# Designing a minibinder against a carboxypeptidase regulatory-like domain

An arginine stands out from a β-strand of the target, a carboxypeptidase regulatory-like domain-containing protein from the Bacteria candidate phyla. Its side chain offers two kinds of surface: a greasy stem and a positively charged tip that donates hydrogen bonds. Valines, a second arginine and a short helix complete this part of the site.

Target sequence: MTAKWARALAFCIAGLALASTATAEHEVFYRYVVLGYVKDVKGTPLRGVTVEVIREKTGFSYLAETDGEGFYVIVSRLGDESAGERLRVKAESQSTTIVARFDPQNHALERGTRLDFLGKKAVERPTWFASTLKRFLAR

Starting binder, 81 residues: MEDFKELIQRLFRERGIDAEVERIRVEEDDGRITIRYKVHLTRRDTGRSRTFLILVRFDEDSPESLEEQLRDQVEDIIDFL

Folding the sequences together gives this model.
Amino acid sequence: MTAKWARALAFCIAGLALASTATAEHEVFYRYVVLGYVKDVKGTPLRGVTVEVIREKTGFSYLAETDGEGFYVIVSRLGDESAGERLRVKAESQSTTIVARFDPQNHALERGTRLDFLGKKAVERPTWFASTLKRFLAR
Amino acid sequence: MEDFKELIQRLFRERGIDAEVERIRVEEDDGRITIRYKVHLTRRDTGRSRTFLILVRFDEDSPESLEEQLRDQVEDIIDFL
Repeated sequence: MTAKWARALAFCIAGLALASTATAEHEVFYRYVVLGYVKDVKGTPLRGVTVEVIREKTGFSYLAETDGEGFYVIVSRLGDESAGERLRVKAESQSTTIVARFDPQNHALERGTRLDFLGKKAVERPTWFASTLKRFLAR
Repeated sequence: MEDFKELIQRLFRERGIDAEVERIRVEEDDGRITIRYKVHLTRRDTGRSRTFLILVRFDEDSPESLEEQLRDQVEDIIDFL
């Protein structure tokens, strides 16, 4: 009896929480999101650009292609043990290295950063990650 | 060359997502095969659509567990659809 009630209550509560988080807790813990814009020196969005995230530790790659706004989203698989891991990010002829910064004890929030390629510069904007992701998911 | 279009479509369909899959590129380097797919995904319950890239990479000699690798990528992608 108690196990059946606990499952029913957890399901109802999890249903409301899942509507707000959109993920099971174990799957959120295994990824790191890199998103942003690719634009030329004049600020014109660059569509159809392949962006690649490479784990330096393993050589594994993850890809995205920019949309009409020059926007991309890459979902890479990094678990708790990967906090502080170096990622190489490539777009066209540009390459930069970022560090996967996150609190490995926090399993409630999506992990990631924003990285923009603006002309010949790569600009990381970690404090803009969450708002940018929210706007993307609301589209 | 092996093509996993139907497997990708099946894995998404199991999650209520219709996938239009296009193989963009196949590369082979020293026995290692990399296949790039473009997938246009439509969630059946909402009609929401997005396009993603999927990269499949395996050694020609050891193609095992590609289905599990793809399931992992599918699970990650559906949360951003």

That arginine is the target's R31. At the start, the binder's D76, D79 and F80 gather around it. The binder's third strand runs past the target's S61 to E65, while its R48 and R50 reach the target's F136 to R139.

All structures and binding effects here are model predictions, and experiments might show otherwise. Each step makes changes to the binder and compares the result with the reference, the best design so far.

## Step 1: R48P+R50V+L55M

With R48P+R50V+L55M, predicted affinity decreases sharply. The model cannot place this variant reliably, so only the old contacts offer clues. The binder's two arginines donated hydrogen bonds to the target backbone at F136, L137 and R139, which proline and valine side chains cannot do. That loss plausibly matters more than the mild swap of leucine for methionine.

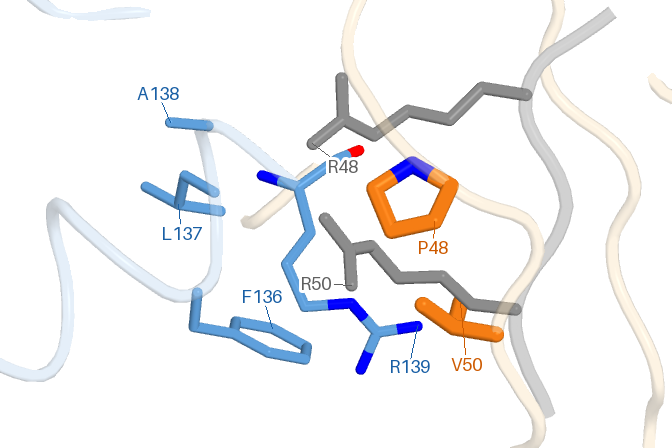
R48P and R50V, overlaid on the earlier pose near target F136 to R139, with old side chains gray, new ones orange and target residues blue. Dashes in these pictures mark polar contacts in a single prediction; the text counts only contacts that most of the models share.

## Step 2: K38S+E75D+D76T

K38S+E75D+D76T is predicted to bind much worse. Serine gives up the binder's salt bridge to target E65. Threonine still touches target V75 but lacks the charge that paired D76 with target R31 and R77. The binder's E75 only grazed the target, so the lost charge pairs are the likelier cause. The binder also shifts position.

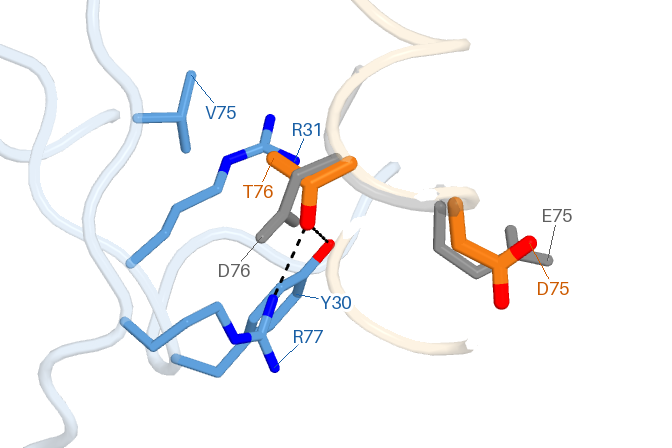
D76T and E75D near target R31, V75 and R77, with the old binder overlaid on the new pose.

## Step 3: R48K+L55K+E75S

R48K+L55K+E75S is predicted to strengthen binding, and it becomes the reference. The binder's K48 keeps the backbone hydrogen bonds to target L137 and R139. At position 55, leucine merely rested against target S61 and L63, whereas lysine lies along F60 and S61 and hydrogen-bonds to both the backbone and side chain of S61. Those bonds may explain the gain, though S75 also removes a negative charge at the rim.

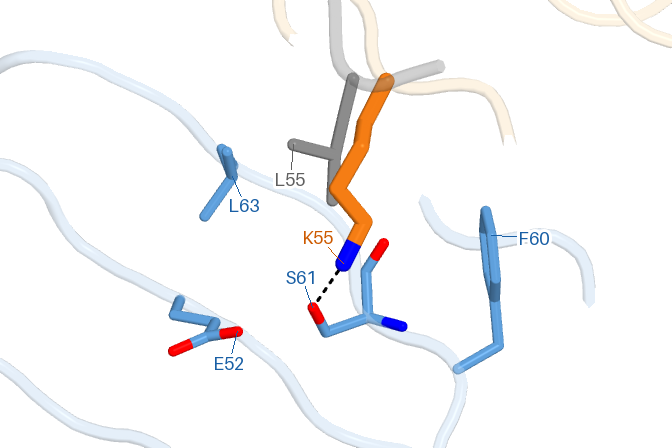
L55K beside target F60, S61 and L63.

## Step 4: K48D+D72Y+F80Y

Predicted affinity decreases steeply with K48D+D72Y+F80Y. Aspartate cannot donate the hydrogen bonds that K48 made, and it loses touch with the target. The binder's Y72 still meets target R77, but without a salt bridge. Y80 gains a hydrogen bond to target E110 while leaving R31. With so much altered, its own effect is unclear.

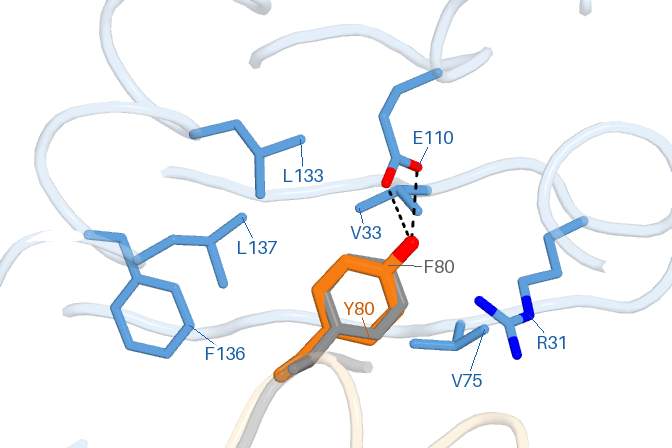
F80Y among target R31, V33, V75, E110 and L133.

## Step 5: K48M+L53P

The K48M+L53P variant is predicted to bind far worse, and no trustworthy pose emerges. Methionine has roughly lysine's length without its hydrogen-bonding amine. The binder's L53 covered target L63, A64 and E65, and proline, lacking a backbone NH, may also distort the strand there.

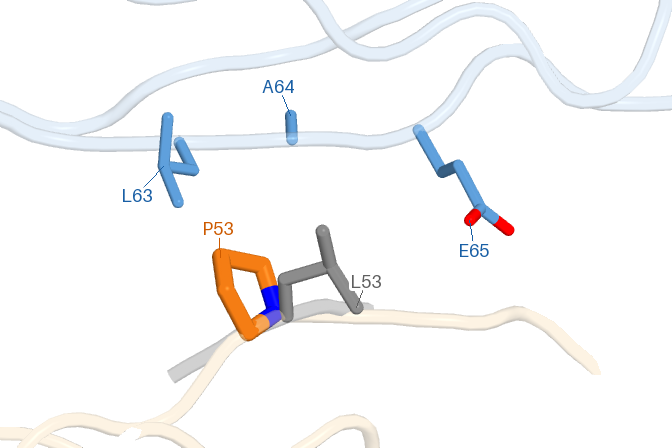
L53P next to target L63, A64 and E65.

## Step 6: K38N+F52D+D72Q

K38N+F52D+D72Q is predicted to weaken binding greatly, leaving the binder's placement uncertain. Neutral amides replace the charges that paired with target E65 and R77. The binder's F52 only brushed target V73, but exchanging its ring for a charge could destabilize the binder's own fold.

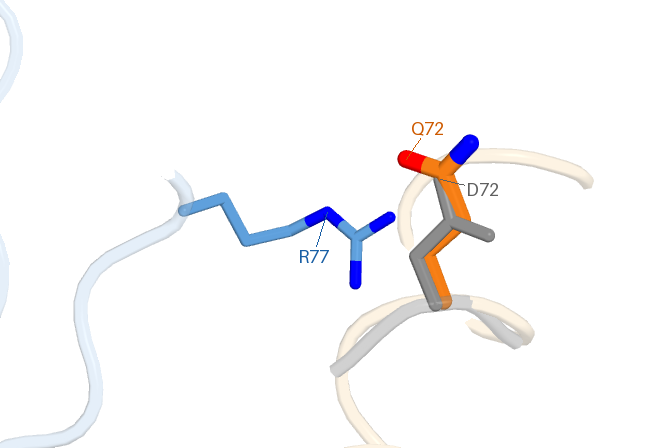
D72Q near target R77, with the variant overlaid on the earlier pose.

## Step 7: K55Y+R57K+D79V

For K55Y+R57K+D79V, predicted affinity decreases by a large margin. In a shifted pose, the binder's Y55 keeps a bond to the backbone of target S61 and leans on Y62 and L63, while K57 leaves F60 and bonds to S61. V79 touches target R31 without the former salt bridge. These exchanges do not clearly account for so large a drop.

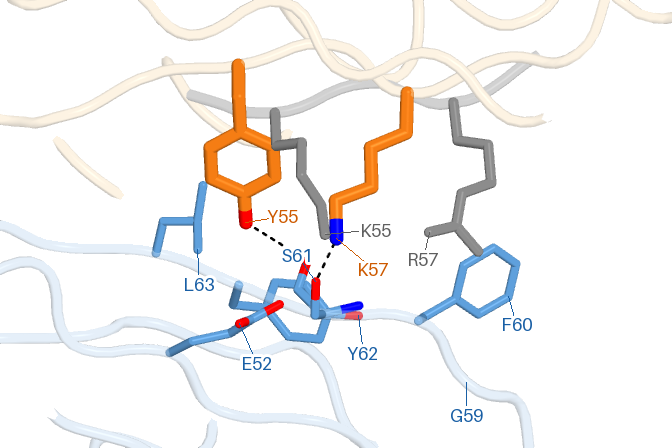
K55Y and R57K along target G59 to L63.

## Step 8: D76G+F80K

D76G+F80K is predicted to bind much worse, with no dependable arrangement of the two chains. Glycine removes the acid that paired with target R31 and R77, and may loosen the binder's helix. Lysine brings a positive charge where F80 nestled against target V33, V75, L133 and R31, probably a poor match for a greasy pocket beside an arginine.

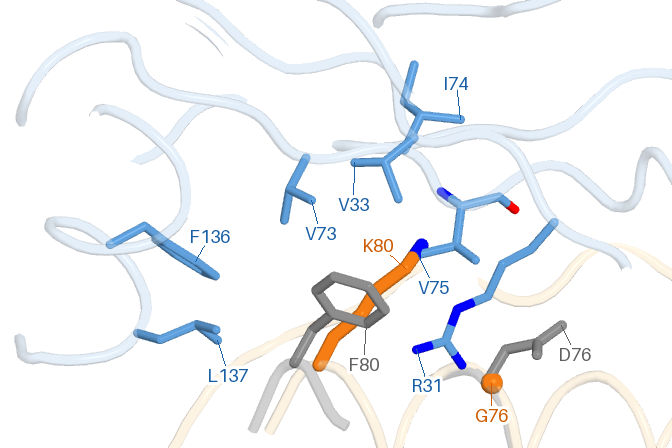
F80K and D76G, overlaid on the earlier pose near target R31, V33 and V75.

## Step 9: R50T+R57V+D76E

A large decrease in predicted affinity follows R50T+R57V+D76E. The binder's T50 still touches target F136 but loses the hydrogen bond to its backbone, and V57 keeps contact with F60. E76 pairs with target R77 but leaves R31 and V75, and the pose moves. Keeping the charge may not be enough when the acid's reach differs.

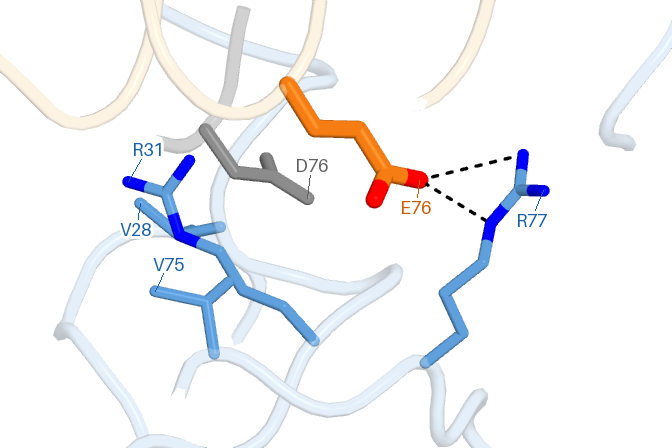
D76E near target R31, V75 and R77.

## Step 10: K55H+F80Y

K55H+F80Y is predicted to weaken binding severely. The binder's H55 retains the backbone bond to target S61 but loses the side-chain bond and the contact with F60. Y80 again bonds to target E110 and drops its contact with R31. Either change could be responsible.

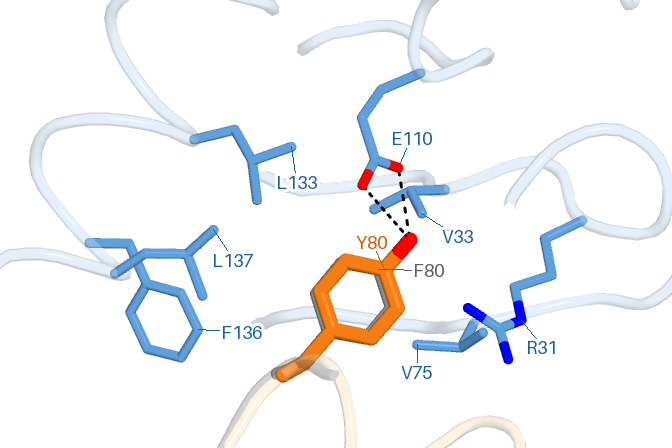
F80Y with target R31, V33, V75, E110 and L133.

## Step 11: R50Q+K55Q+F80L

With R50Q+K55Q+F80L, the design is predicted to bind far worse. The binder shifts, and its two glutamines lose the backbone hydrogen bonds to target F136 and S61. L80 touches only target V75, giving up R31, V33 and L133, which suggests that leucine is too small to span the pocket.

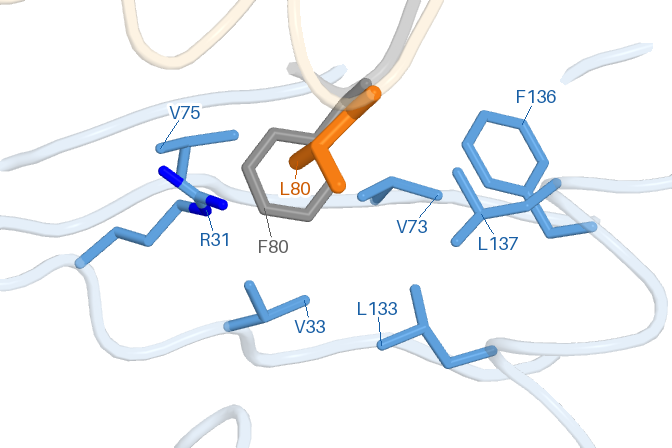
F80L near target R31, V33, V75 and L133.

## Step 12: R50Y+R57Y+D76Y

Predicted affinity decreases heavily with R50Y+R57Y+D76Y, and the model settles on no convincing complex. Bulky rings replace the binder residues that bonded to the backbone of target F136, touched F60, and paired with R31 and R77. Lost polar contacts and crowding are both plausible causes.

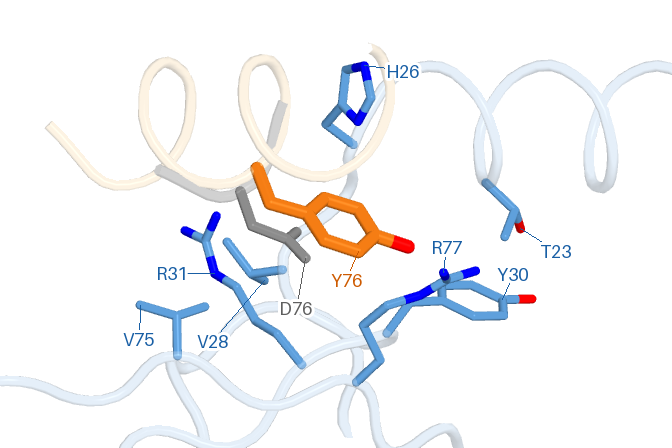
D76Y near target Y30, R31, V75 and R77.

## Step 13: R36Y+K38H+R50V

R36Y+K38H+R50V is predicted to weaken binding substantially, and the pose is unresolved. The binder's R36 lay against target L63, and how tyrosine fits there is unknown. Histidine, short and mostly neutral, is an unlikely substitute in the salt bridge to target E65, and valine's side chain cannot bond to the backbone of F136.

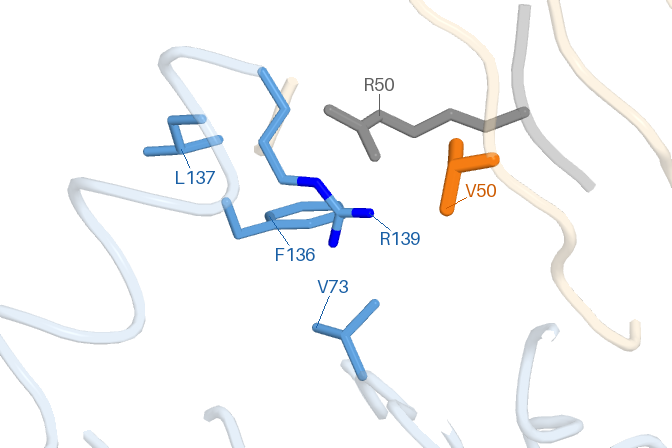
R50V beside target F136, L137 and R139.

## Step 14: K48N+S75T+F80H

The K48N+S75T+F80H design is predicted to bind much worse, again without a reliable pose. Asparagine may be too short to reach the target backbone at L137 and R139. Histidine is smaller and more polar than the phenylalanine that sat against target V33, V75 and L133. The binder's position 75 had little contact to lose.

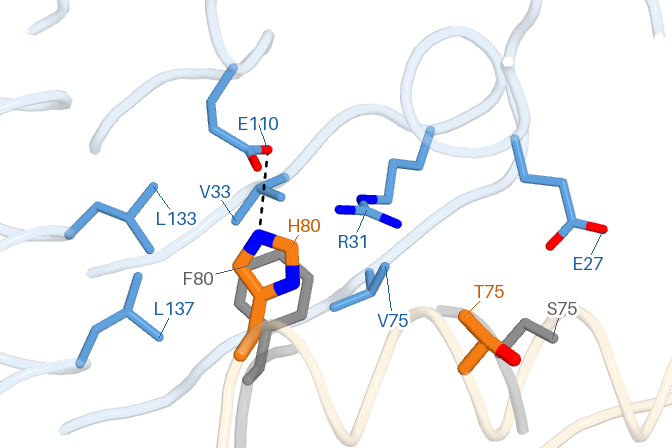
F80H and S75T near target R31, V33, V75 and L133.

## Step 15: K48W+L53Y

With K48W+L53Y, predicted affinity decreases markedly. The binder's W48 rests on target R139 without lysine's backbone bonds. Y53 keeps leucine's contacts and adds a hydrogen bond to target E65. However, the pose shifts, breaking the binder's K38 salt bridge to E65 and the backbone bonds made by R50 and K55. A new local bond can come with losses across the interface.

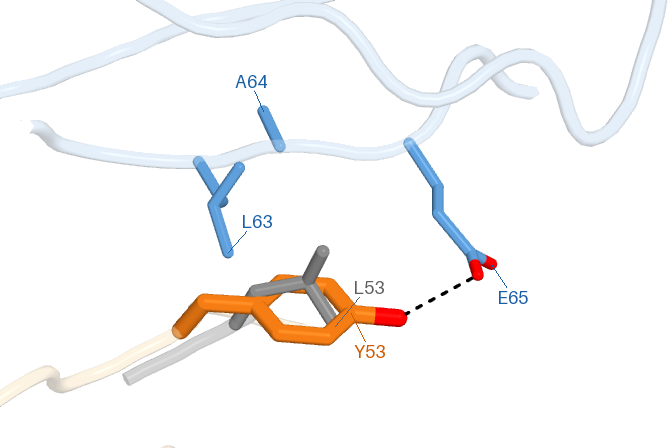
L53Y against target L63, A64 and E65.

## Step 16: R36I+D79P

R36I+D79P is predicted to bind better, and both changes enter the reference. The binder's I36 gives target L63 a fully nonpolar partner. P79, in the closing loop, still touches target R31 and may steady the neighboring F80, which now also reaches target E110. The binder's R50 gains a backbone bond to target L137. The improvement comes even though positions 76 and 79 both lose their salt bridges to R31, so those pairs appear dispensable here.

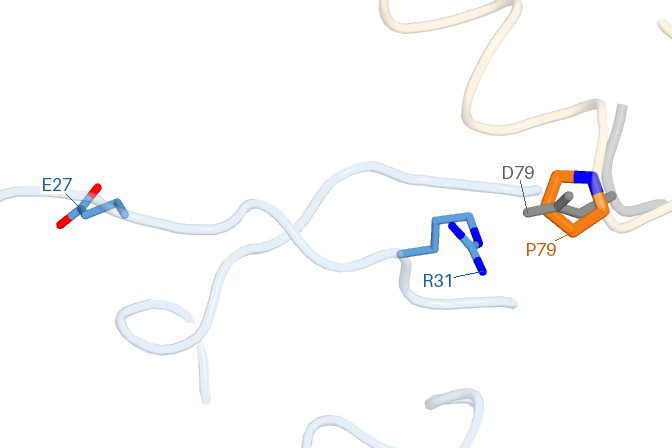
D79P near target E27 and R31.

## Step 17: K38R+I78A+F80Y

Predicted affinity increases with K38R+I78A+F80Y, making this the new reference. The binder's R38 preserves the salt bridge to target E65, and position 78 has no steady contact before or after. Y80 keeps all of phenylalanine's packing and adds hydrogen bonds to target R31 and E110.

In steps 4 and 10, the same tyrosine lost touch with R31. Perhaps P79 or A78 now lets it sit differently, or perhaps its companion changes caused those earlier drops. No variant separates these possibilities.

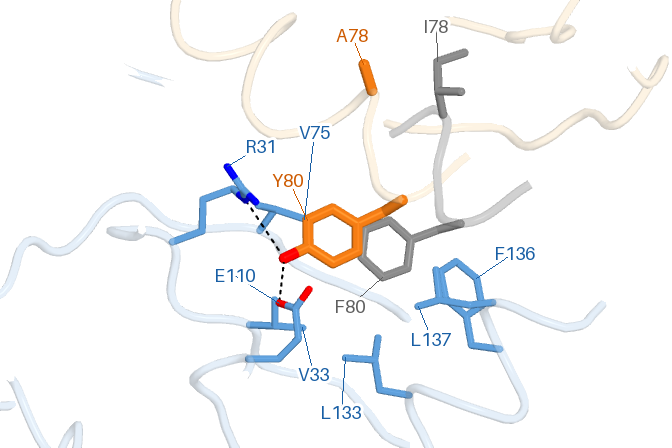
F80Y and I78A with target R31, V33, V75, E110, L133 and L137.

## Step 18: R13S+P63V+E64P

R13S+P63V+E64P leaves predicted affinity essentially unchanged, so the reference stays. These binder positions, in the first and second helices, make no lasting contact with the target in either version, which fits the lack of effect.

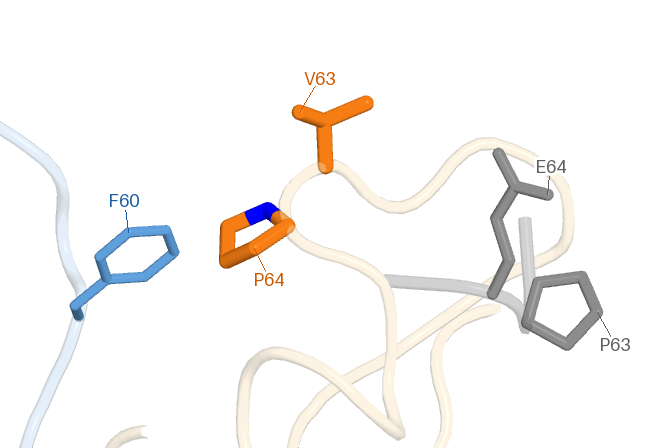
E64P and P63V with target F60, the old binder overlaid on the new pose.

## The resulting design

The best design comes from step 17 and carries R36I+K38R+R48K+L55K+E75S+I78A+D79P+F80Y. It is predicted to bind far better than the starting binder, and the model is confident of its interface.

Final sequence: MEDFKELIQRLFRERGIDAEVERIRVEEDDGRITIIYRVHLTRRDTGKSRTFLIKVRFDEDSPESLEEQLRDQVSDIAPYL

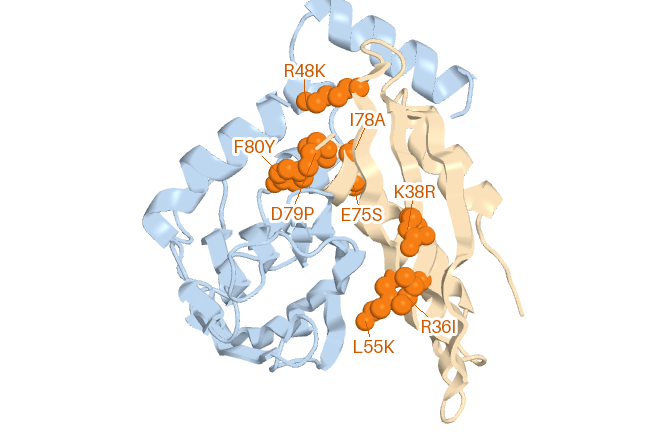
The final complex, with the target pale blue, the binder pale orange and side chains that differ from the start as orange spheres.

## What this target wants from a binder

Because the changes came in groups, each preference is an inference. The predictions favor an aromatic ring at binder position 80, filling the pocket of target R31, V33, V75, L133 and L137. Alongside P79 and A78, tyrosine suits it, bonding to both R31 and E110. Nearby, they favor aspartates at binder positions 72 and 76 to pair with target R77.

Along the binder's strands, they favor long, positively charged side chains. Lysine or arginine at 48 and arginine at 50 donate hydrogen bonds to the target backbone from F136 to R139. Lysine at 55 bonds to target S61, and lysine or arginine at 38 pairs with target E65. Between these polar anchors, isoleucine at 36 and leucine at 53 cover target L63.

The predictions argue against losing the positive charge at binder positions 38, 48 or 50, replacing the aspartates at 72 or 76, putting proline or tyrosine at 53, or placing a smaller or charged side chain at 80. An added contact is unlikely to help if it displaces these anchors.